Designing a helical minibinder against a bacterial OmpA family protein

The target was an OmpA family protein from bacteria: MGEGFDLGAVDSSALGGGQDLTGPYAGDLPLGATGAQFVEPNSPLLDPAIAAEAQMVLRDIHFPYNSSQIMPADAAILQQIGAFMKRFPTVVIQIGGHCDERGTDEYNMALGSRRANAARQFLADLGVDPNRIFTISYGEEQPVDPGNNETAWAKNRRDHFLIGVAGASRQ

The starting binder was this: SEELSRRIQSLQAQIQRAIQEFFRLQRQYRRAVRAGAPRSEIRRIERQIRDVRRLIRFLQNQLFDAVGEYLAQ

Predicted complex (target, then binder):
């Protein structure tokens, strides 16, 4: 039975040898950490055949301010992702929707959800089974560039793609 | 099957809610540290964050098992 939230055998002080599991790096919600099922495209945990293509294909897409519109350059990226997923039918992806810092937490959680779902719908329209495409909103909580300027904000208005292989179990 | 598809959708919704709770707890943690809150309060928030992280991993494992079963049909 996978009772994954029971820490009876390990307390917080033992887990890191003094590391704080809830410290500043708690934003690393390591949906790709050891034992996580979704990983970065360059993860050494991936089958090398999948990883080789995933690294080239699973690139971020970006959005205009306050928009979830898929722009033409990003449609090309999504077409490549769709083709990749058709070549590797056991691949699943998680689309993380992200926002720049402007706006409330609640507003940005909803906007991130719309951004991730726009990409999911685009892939579904290309014929990818929607049950292989998962969406998560991070709102503004996971910036790639924490700066308070347009250069940073443009980078943060994005969808980021994590990858997993269906049926793979972790220890 | 449609039952597996519904389970997959339910697991995804649970994961999204758990991630939202994780970020809420992180904000609470940062506020508590900034405010100089008692150590016991800080440790309580840390436990809640740890528990939510483990829940997310558990749900993701169940999601991948369900998707694997769904695709094998």
């Amino acid at each position: 039975m996978g009772e994954g939230f029971d820490l009876g055998a390990v307390d917080s002080s033992a887990l890191g040898g003094g590391q704080d599991l809830t410290g500043p790096y708690a934003g690393d919600l390591p949906l790709g950490a050891t034992g996580a099922q979704f990983v970065e495209p360059n993860s050494p945990l991936l089958d090398p055949a999948i990883a080789a293509e995933a690294q080239m294909v699973l690139r971020d897409i970006h959005f205009p301010y306050n928009s979830s519109q898929i722009m033409p350059a990003d449609a090309a990226i999504l077409q490549q992702i769709g083709a990749f997923m058709k070549r590797f039918p056991t691949v699943v992806i998680q689309i993380g929707g992200h926002c720049d810092e402007r706006g409330t937490d609640e507003y940005n959680m909803a906007l991130g959800s719309r951004r991730a779902n726009a990409a999911r719908q685009f892939l579904a329209d290309l014929g990818v089974d929607p049950n292989r495409i998962f969406t998560i909103s991070y709102g503004e909580e996971q910036p790639v560039d924490p700066g308070n300027n347009e250069t940073a904000w443009a980078k943060n208005r994005r969808d980021h793609f994590l990858i997993g292989v269906a049926g793979a179990s972790r220890q | 099957s449609e039952e597996l598809s519904r389970r997959i959708q339910s697991l995804q919704a649970q994961i999204q809610r758990a991630i939202q709770e994780f970020f809420r707890l992180q904000r609470q943690y940062r506020r508590a540290v900034r405010a100089g809150a008692p150590r016991s309060e800080i440790r309580r928030i840390e436990r809640q964050i740890r528990d939510v992280r483990r829940l997310i991993r558990f749900l993701q494992n169940q999601l991948f098992d369900a998707v694997g079963e769904y695709l094998a049909q």

Every structure and every statement about binding here came from prediction, and nothing was measured.

Step 1. We began with S5I, I19V and Q60M. Binder S5 hydrogen-bonded to target N131, I19 lay against target L29 and I136, and Q60 brushed target L31, Q37, F38 and Q94. By prediction, this variant may well bind just as before, and the parent sequence stayed. In a shifted pose, I5 rested on N131, V19 on L31 and I136, and M60 on L31 and F38. The added nonpolar contact perhaps offset the lost hydrogen bond.

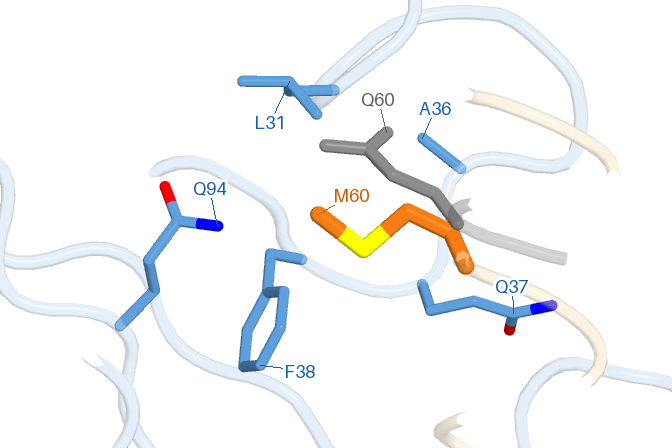
Q60M near target L31, Q37 and F38; in the close-ups, the old side chain is gray, the new one orange and target residues blue. Each close-up shows one of several predicted models, with close polar atoms joined by dashes; some don't hold up in repeat predictions, and the text doesn't count them.

Step 2. Next came R30Q, E46A and F64S. Binder R30 formed a salt bridge with target E141, E46 had no regular partner, and F64 nestled among target Q37, F38, V92, G164 and V165. Our model estimated that these replacements greatly diminished binding, so we dropped them. The binder could no longer be placed reliably. Losing a charge pair and a well-surrounded aromatic ring was a plausible cause, though their shares could not be separated.

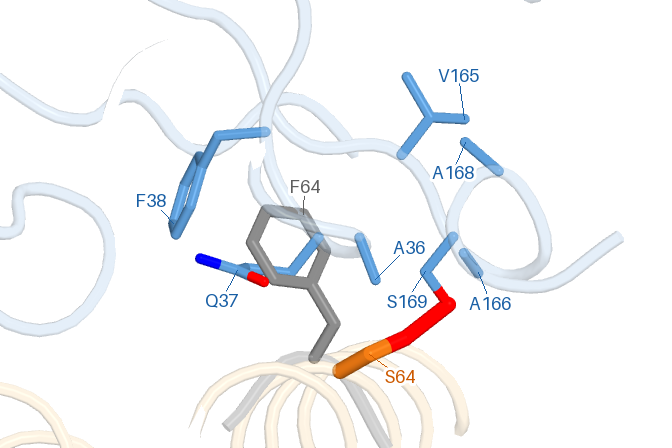
F64S beside target Q37, F38 and V165.

Step 3. Here the replacements were Y29W, R57K and V67G. Binder Y29 touched target T22, R57 grazed target T34, and V67 sat against target F134 and A166. With these introduced, the predicted affinity fell, and we kept the parent sequence. W29 met target G23 and K57 still grazed T34, but G67 lost its partners, and binder R30 let go of target E141. Glycine has no side chain and destabilizes helices, which made V67G a reasonable but unproven suspect.

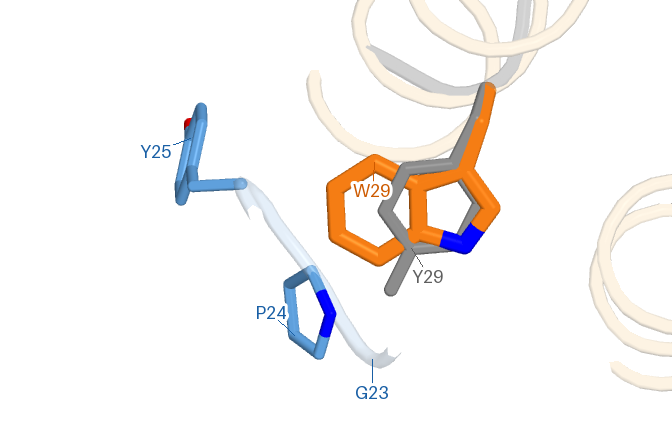
Y29W near target G23, P24 and Y25, with the old binder overlaid on the new pose.

Step 4. We then tried Q26R, I49N and R50A. Binder Q26 hydrogen-bonded to the backbone of target A26, I49 had no lasting contact, and R50 just reached target S12. Incorporating these was not expected to alter affinity much, and they were not retained. R26 made a salt bridge and a backbone hydrogen bond with target E141, N49 touched target Y25, and A50 sat free. Binder R27 and R30 already paired with E141, so another arginine may have had little to add.

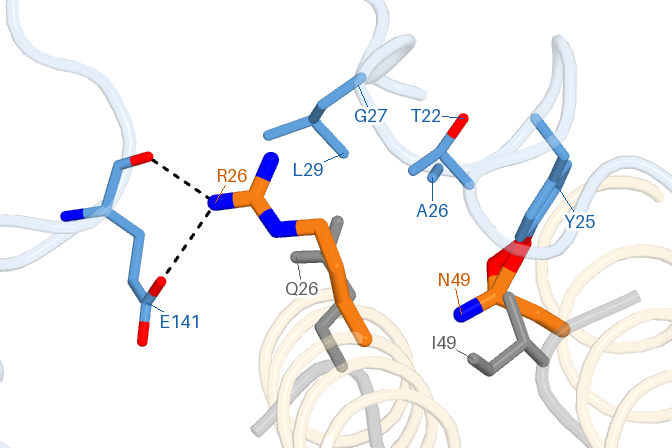
Q26R and I49N, with target Y25, A26 and E141.

Step 5. F58Y added a hydroxyl to a residue on the binder's second helix that had no consistent target contact. In this variant, the modelled interaction was essentially preserved, and the parent sequence stood. The pose moved, but Y58 found no partner either, which probably explained the indifference.

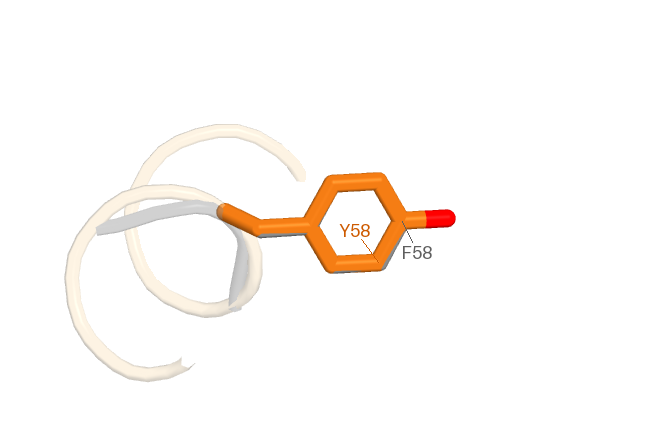
F58Y, with the old binder overlaid on the new pose and no target residue near enough to draw.

Step 6. This step combined S5L, E46S and F58T. Of the old binder residues, only S5 held the target steadily, through its hydrogen bond to N131. The direction for predicted binding was downward, so we set the variant aside. The binder repositioned, with L5 skimming target N131, S46 skimming target L21 and A26, and T58 unengaged. Since S5I had given up the same hydrogen bond in step 1 without a net cost, the contacts offered no clear explanation.

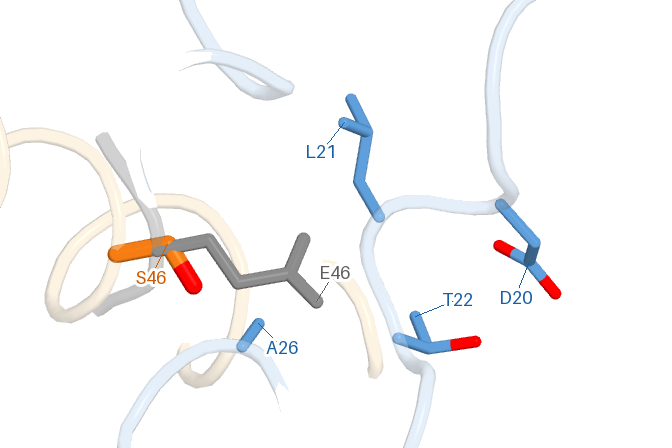
E46S near target L21, T22 and A26.

Step 7. Now we made Q16T, R27H and E46N. Binder Q16 hydrogen-bonded to the backbone of target S137, R27 formed salt bridges with target D105 and E141, and E46 was free. The predictions suggested that this variant may well bind less avidly, and it was discarded. In an altered pose, T16 only grazed target T135, and N46 target T22 and A26. H27 hydrogen-bonded to both acids, but histidine is mostly uncharged. Lost charge pairing or threonine's shorter reach could have been responsible.

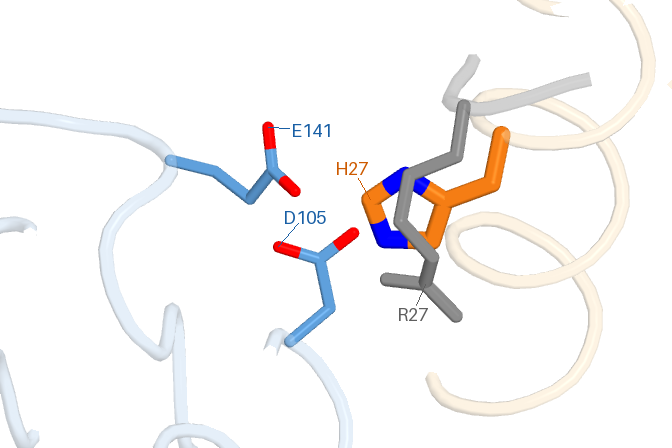
R27H facing target D105 and E141.

Step 8. F64V, on its own, changed the binder ring lodged among target Q37, F38, V92, G164 and V165. Our model estimated that it diminished binding, so F64 stayed. Valine reached only Q37, the binder moved, and its R30 and N61 lost their links to target E141 and Q37, respectively. Apparently this site needed bulk as well as hydrophobicity, which also fitted the result with serine in step 2.

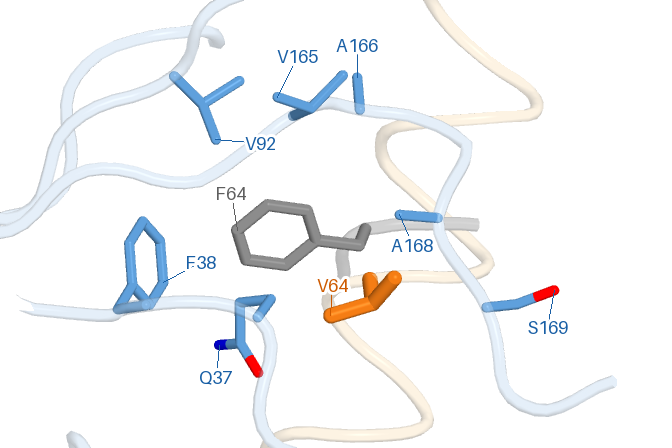
F64V among target Q37, F38, V92 and V165.

Step 9. Q60E swapped an amide for a carboxylate where the binder lightly touched target L31, Q37, F38 and Q94. With it introduced, the computed affinity rose, and this became the parent sequence. E60 hydrogen-bonded to target T34 and lay against G35 and F38. Binder R57 also reached G35, while binder Q16 moved its backbone hydrogen bond from target S137 to T135. A carboxylate is a strong hydrogen-bond acceptor, and it probably secured this loop better than glutamine had.

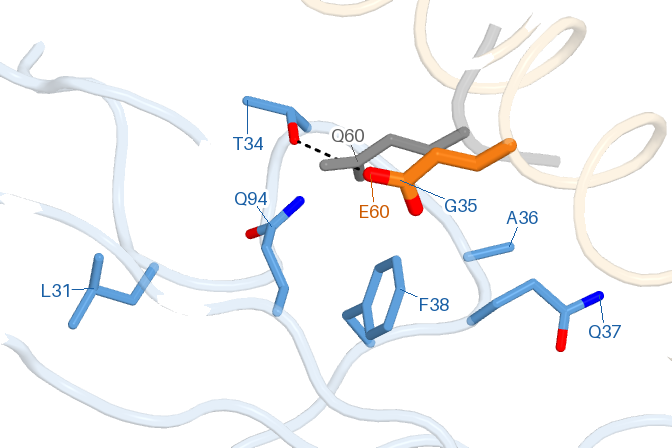
Q60E beside the target loop from T34 to F38.

Step 10. R27D reversed the charge of the binder residue that bridged target D105 and E141. Incorporating it was predicted to reduce affinity sharply, and we kept arginine. No dependable complex emerged. Aspartate was likely repelled by the two acids, and together with the histidine variant this argued for a positive charge here.

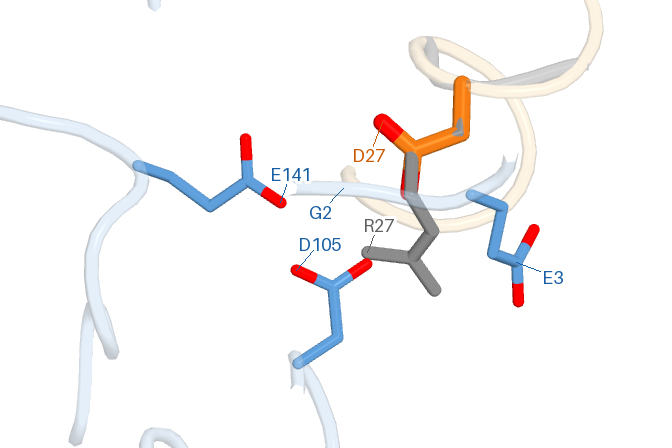
R27D near target D105 and E141, with the variant overlaid on the earlier design's pose.

Step 11. I56L exchanged one isomer for another at a binder position that rested on target T34. In this variant, the predicted interaction was largely preserved, and the parent sequence remained. The binder resettled with L56 against target P30. Binder D65 gained a salt bridge to target R170, while R57 and E60 slipped off target G35, so gains and losses may have cancelled.

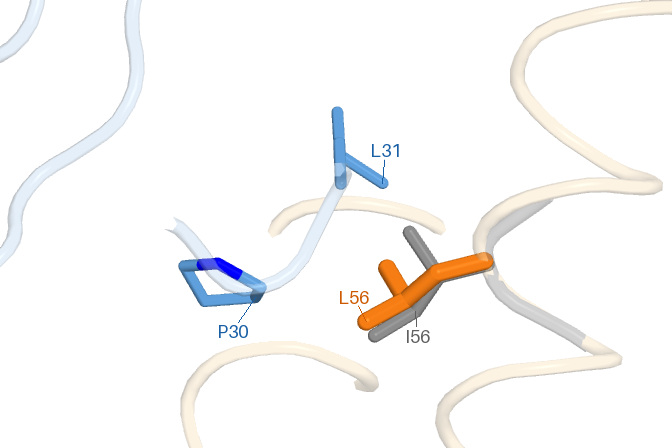
I56L near target P30 and L31, with the old binder overlaid on the new pose.

Step 12. E60A trimmed the binder glutamate that hydrogen-bonded to target T34 and touched G35 and F38. Predicted binding went downward, so E60 was retained. Alanine made no lasting contact, the pose changed, and binder R57 came away from G35. This supported the idea that the loop called for a side chain with both reach and a good acceptor.

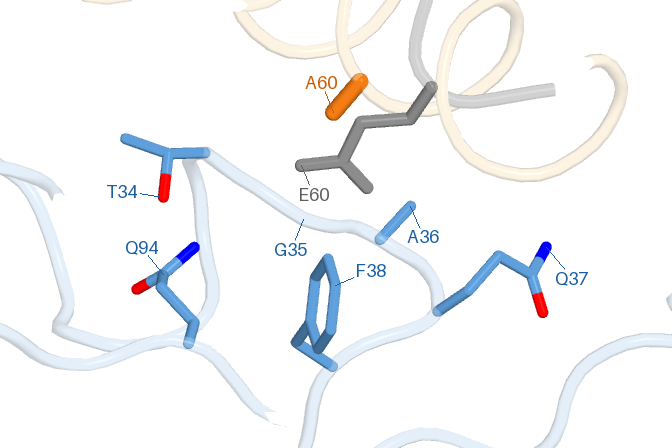
E60A beside target T34, G35 and F38.

Step 13. R30F put an aromatic ring in place of the binder arginine paired with target E141. As modelled, the binder may well hold the target less avidly with this replacement, and we did not keep it. F30 found no stable partner, and the binder shifted. With no other replacement involved, the missing salt bridge was the simplest explanation.

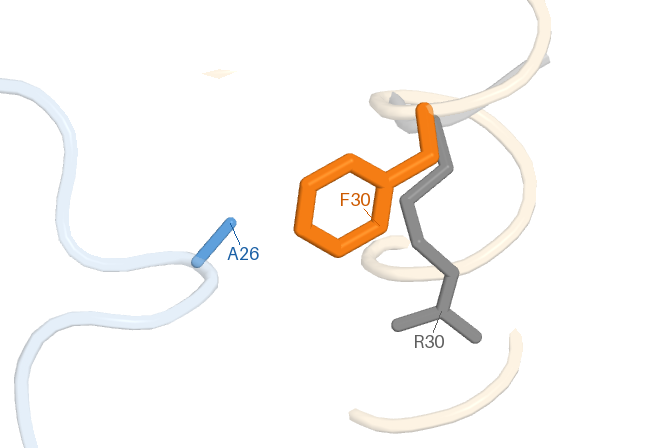
R30F near target A26, with the old binder overlaid on the new pose.

Step 14. We next combined I19Y, R30V and R50Q. In the parent sequence, I19 touched target I136, R30 paired with target E141, and R50 leaned on target Y25. Our model estimated that binding was severely diminished, and the variant was dropped. Y19 still met I136, but V30 and Q50 were unengaged, and in the displaced binder Q12 and Q16 lost their hydrogen bonds to the backbone of target T135. Beyond the lost salt bridge, the bulky tyrosine may have nudged the first helix off this strand.

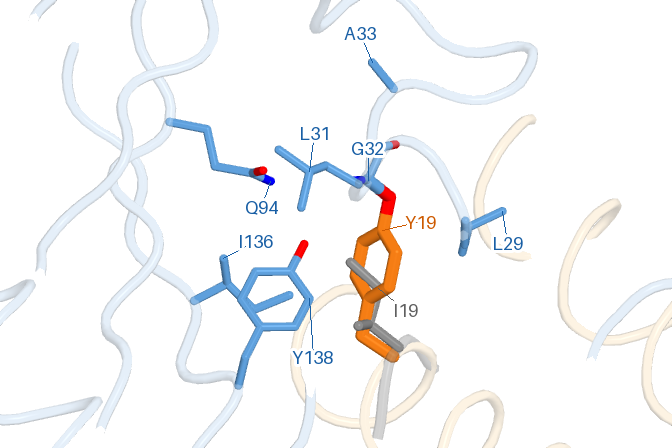
I19Y near target L29, L31 and I136, with the old binder overlaid on the new pose.

Step 15. Then came F23I, R57Q and F58Y. Binder F23 lay against target L29, Y138 and E141, R57 touched target G35, and F58 was free. With these introduced, the predicted affinity rose, and all three entered the parent sequence. In an adjusted pose, I23 fitted against target M109, Y138 and E141, while Q57 hydrogen-bonded to the backbone of target T34 and touched A36. Y58 remained unengaged and had been neutral in step 5. The gain therefore probably came from a better fit at 23, the hydrogen bond at 57, or both.

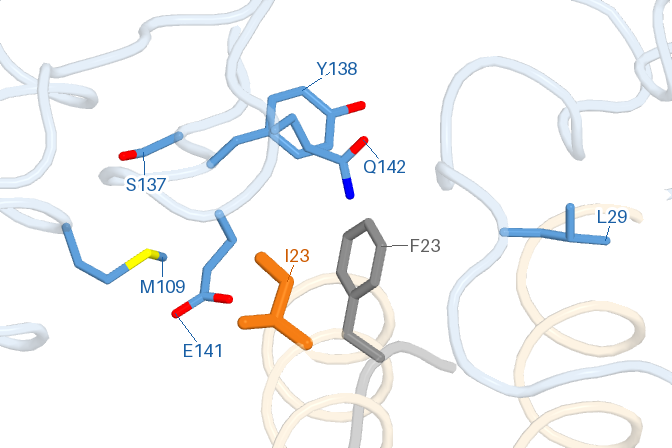
F23I among target M109, Y138 and E141.

Step 16. This step brought R53I, L63E and L71I. Binder R53 rested on target T34, L63 on target F38 and F134, and L71 on target R132. Incorporating them was expected to reduce affinity drastically, so the parent sequence stayed. The prediction gave no trustworthy arrangement of the two chains. Burying a glutamate against two phenylalanines seemed the likeliest problem, although L63E was never tested alone.

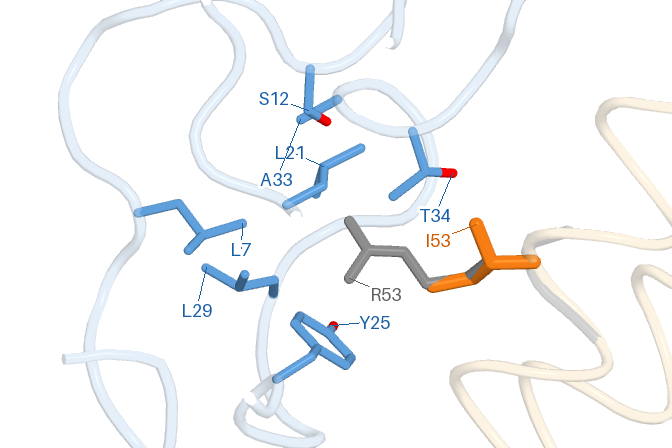
R53I near target L29, A33 and T34, with the variant overlaid on the earlier design's pose.

Step 17. N61Y changed the binder asparagine that hydrogen-bonded to target Q37. In this variant, the computed interaction was about preserved, and we kept N61. Tyrosine only brushed target Q37 and Q171, suggesting that the hydrogen bond had contributed little.

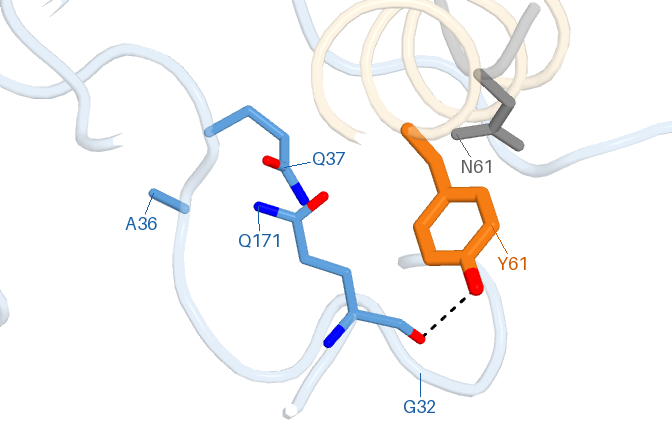
N61Y near target Q37 and Q171.

The best design was thus the one from step 15, carrying F23I, R57Q, F58Y and Q60E. It had a confidently modelled interface and was predicted to bind far better than the starting binder.

Its sequence was: SEELSRRIQSLQAQIQRAIQEFIRLQRQYRRAVRAGAPRSEIRRIERQIRDVRRLIQYLENQLFDAVGEYLAQ

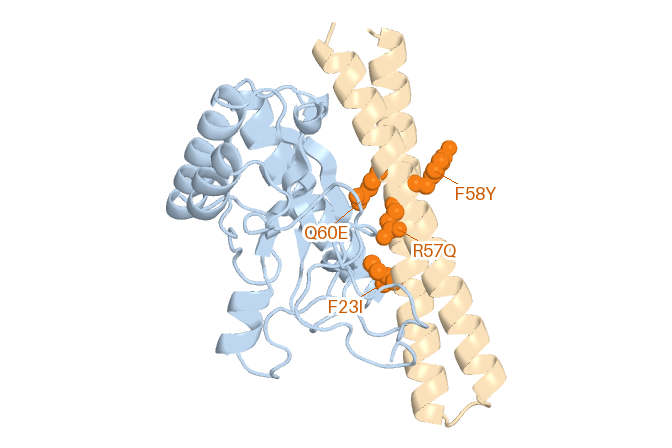
The final complex, with the target pale blue, the binder pale orange and side chains that differ from the start as orange spheres.

So what did this target want? On the binder's first helix, the predictions favored arginines at 27 and 30, facing the acidic target residues D105, E141 and, in the final pose, D28. Binder Q12 and Q16 hydrogen-bonded to the strand backbone at target T135. Medium-sized nonpolar side chains seemed to suit 19, against target L31 and I136, and 23, against target M109 and Y138, though neither position was tested alone.

On the second helix, the predictions favored a large aromatic at 64, beside target F38, V92 and V165, with nonpolar L63 and V67 covering target F134. They favored glutamate at 60, which ended up hydrogen-bonded to the target backbone from A36 to F38, possibly helped by binder Q57 at target T34. Binder positions 56, 58 and 61 tolerated the single replacements tried. What the predictions disfavored was an acid at 27, losing the arginine at 30, and shrinking 60 or 64. Less certainly, they also argued against a charge at 63, glycine at 67 and a bulky ring at 19.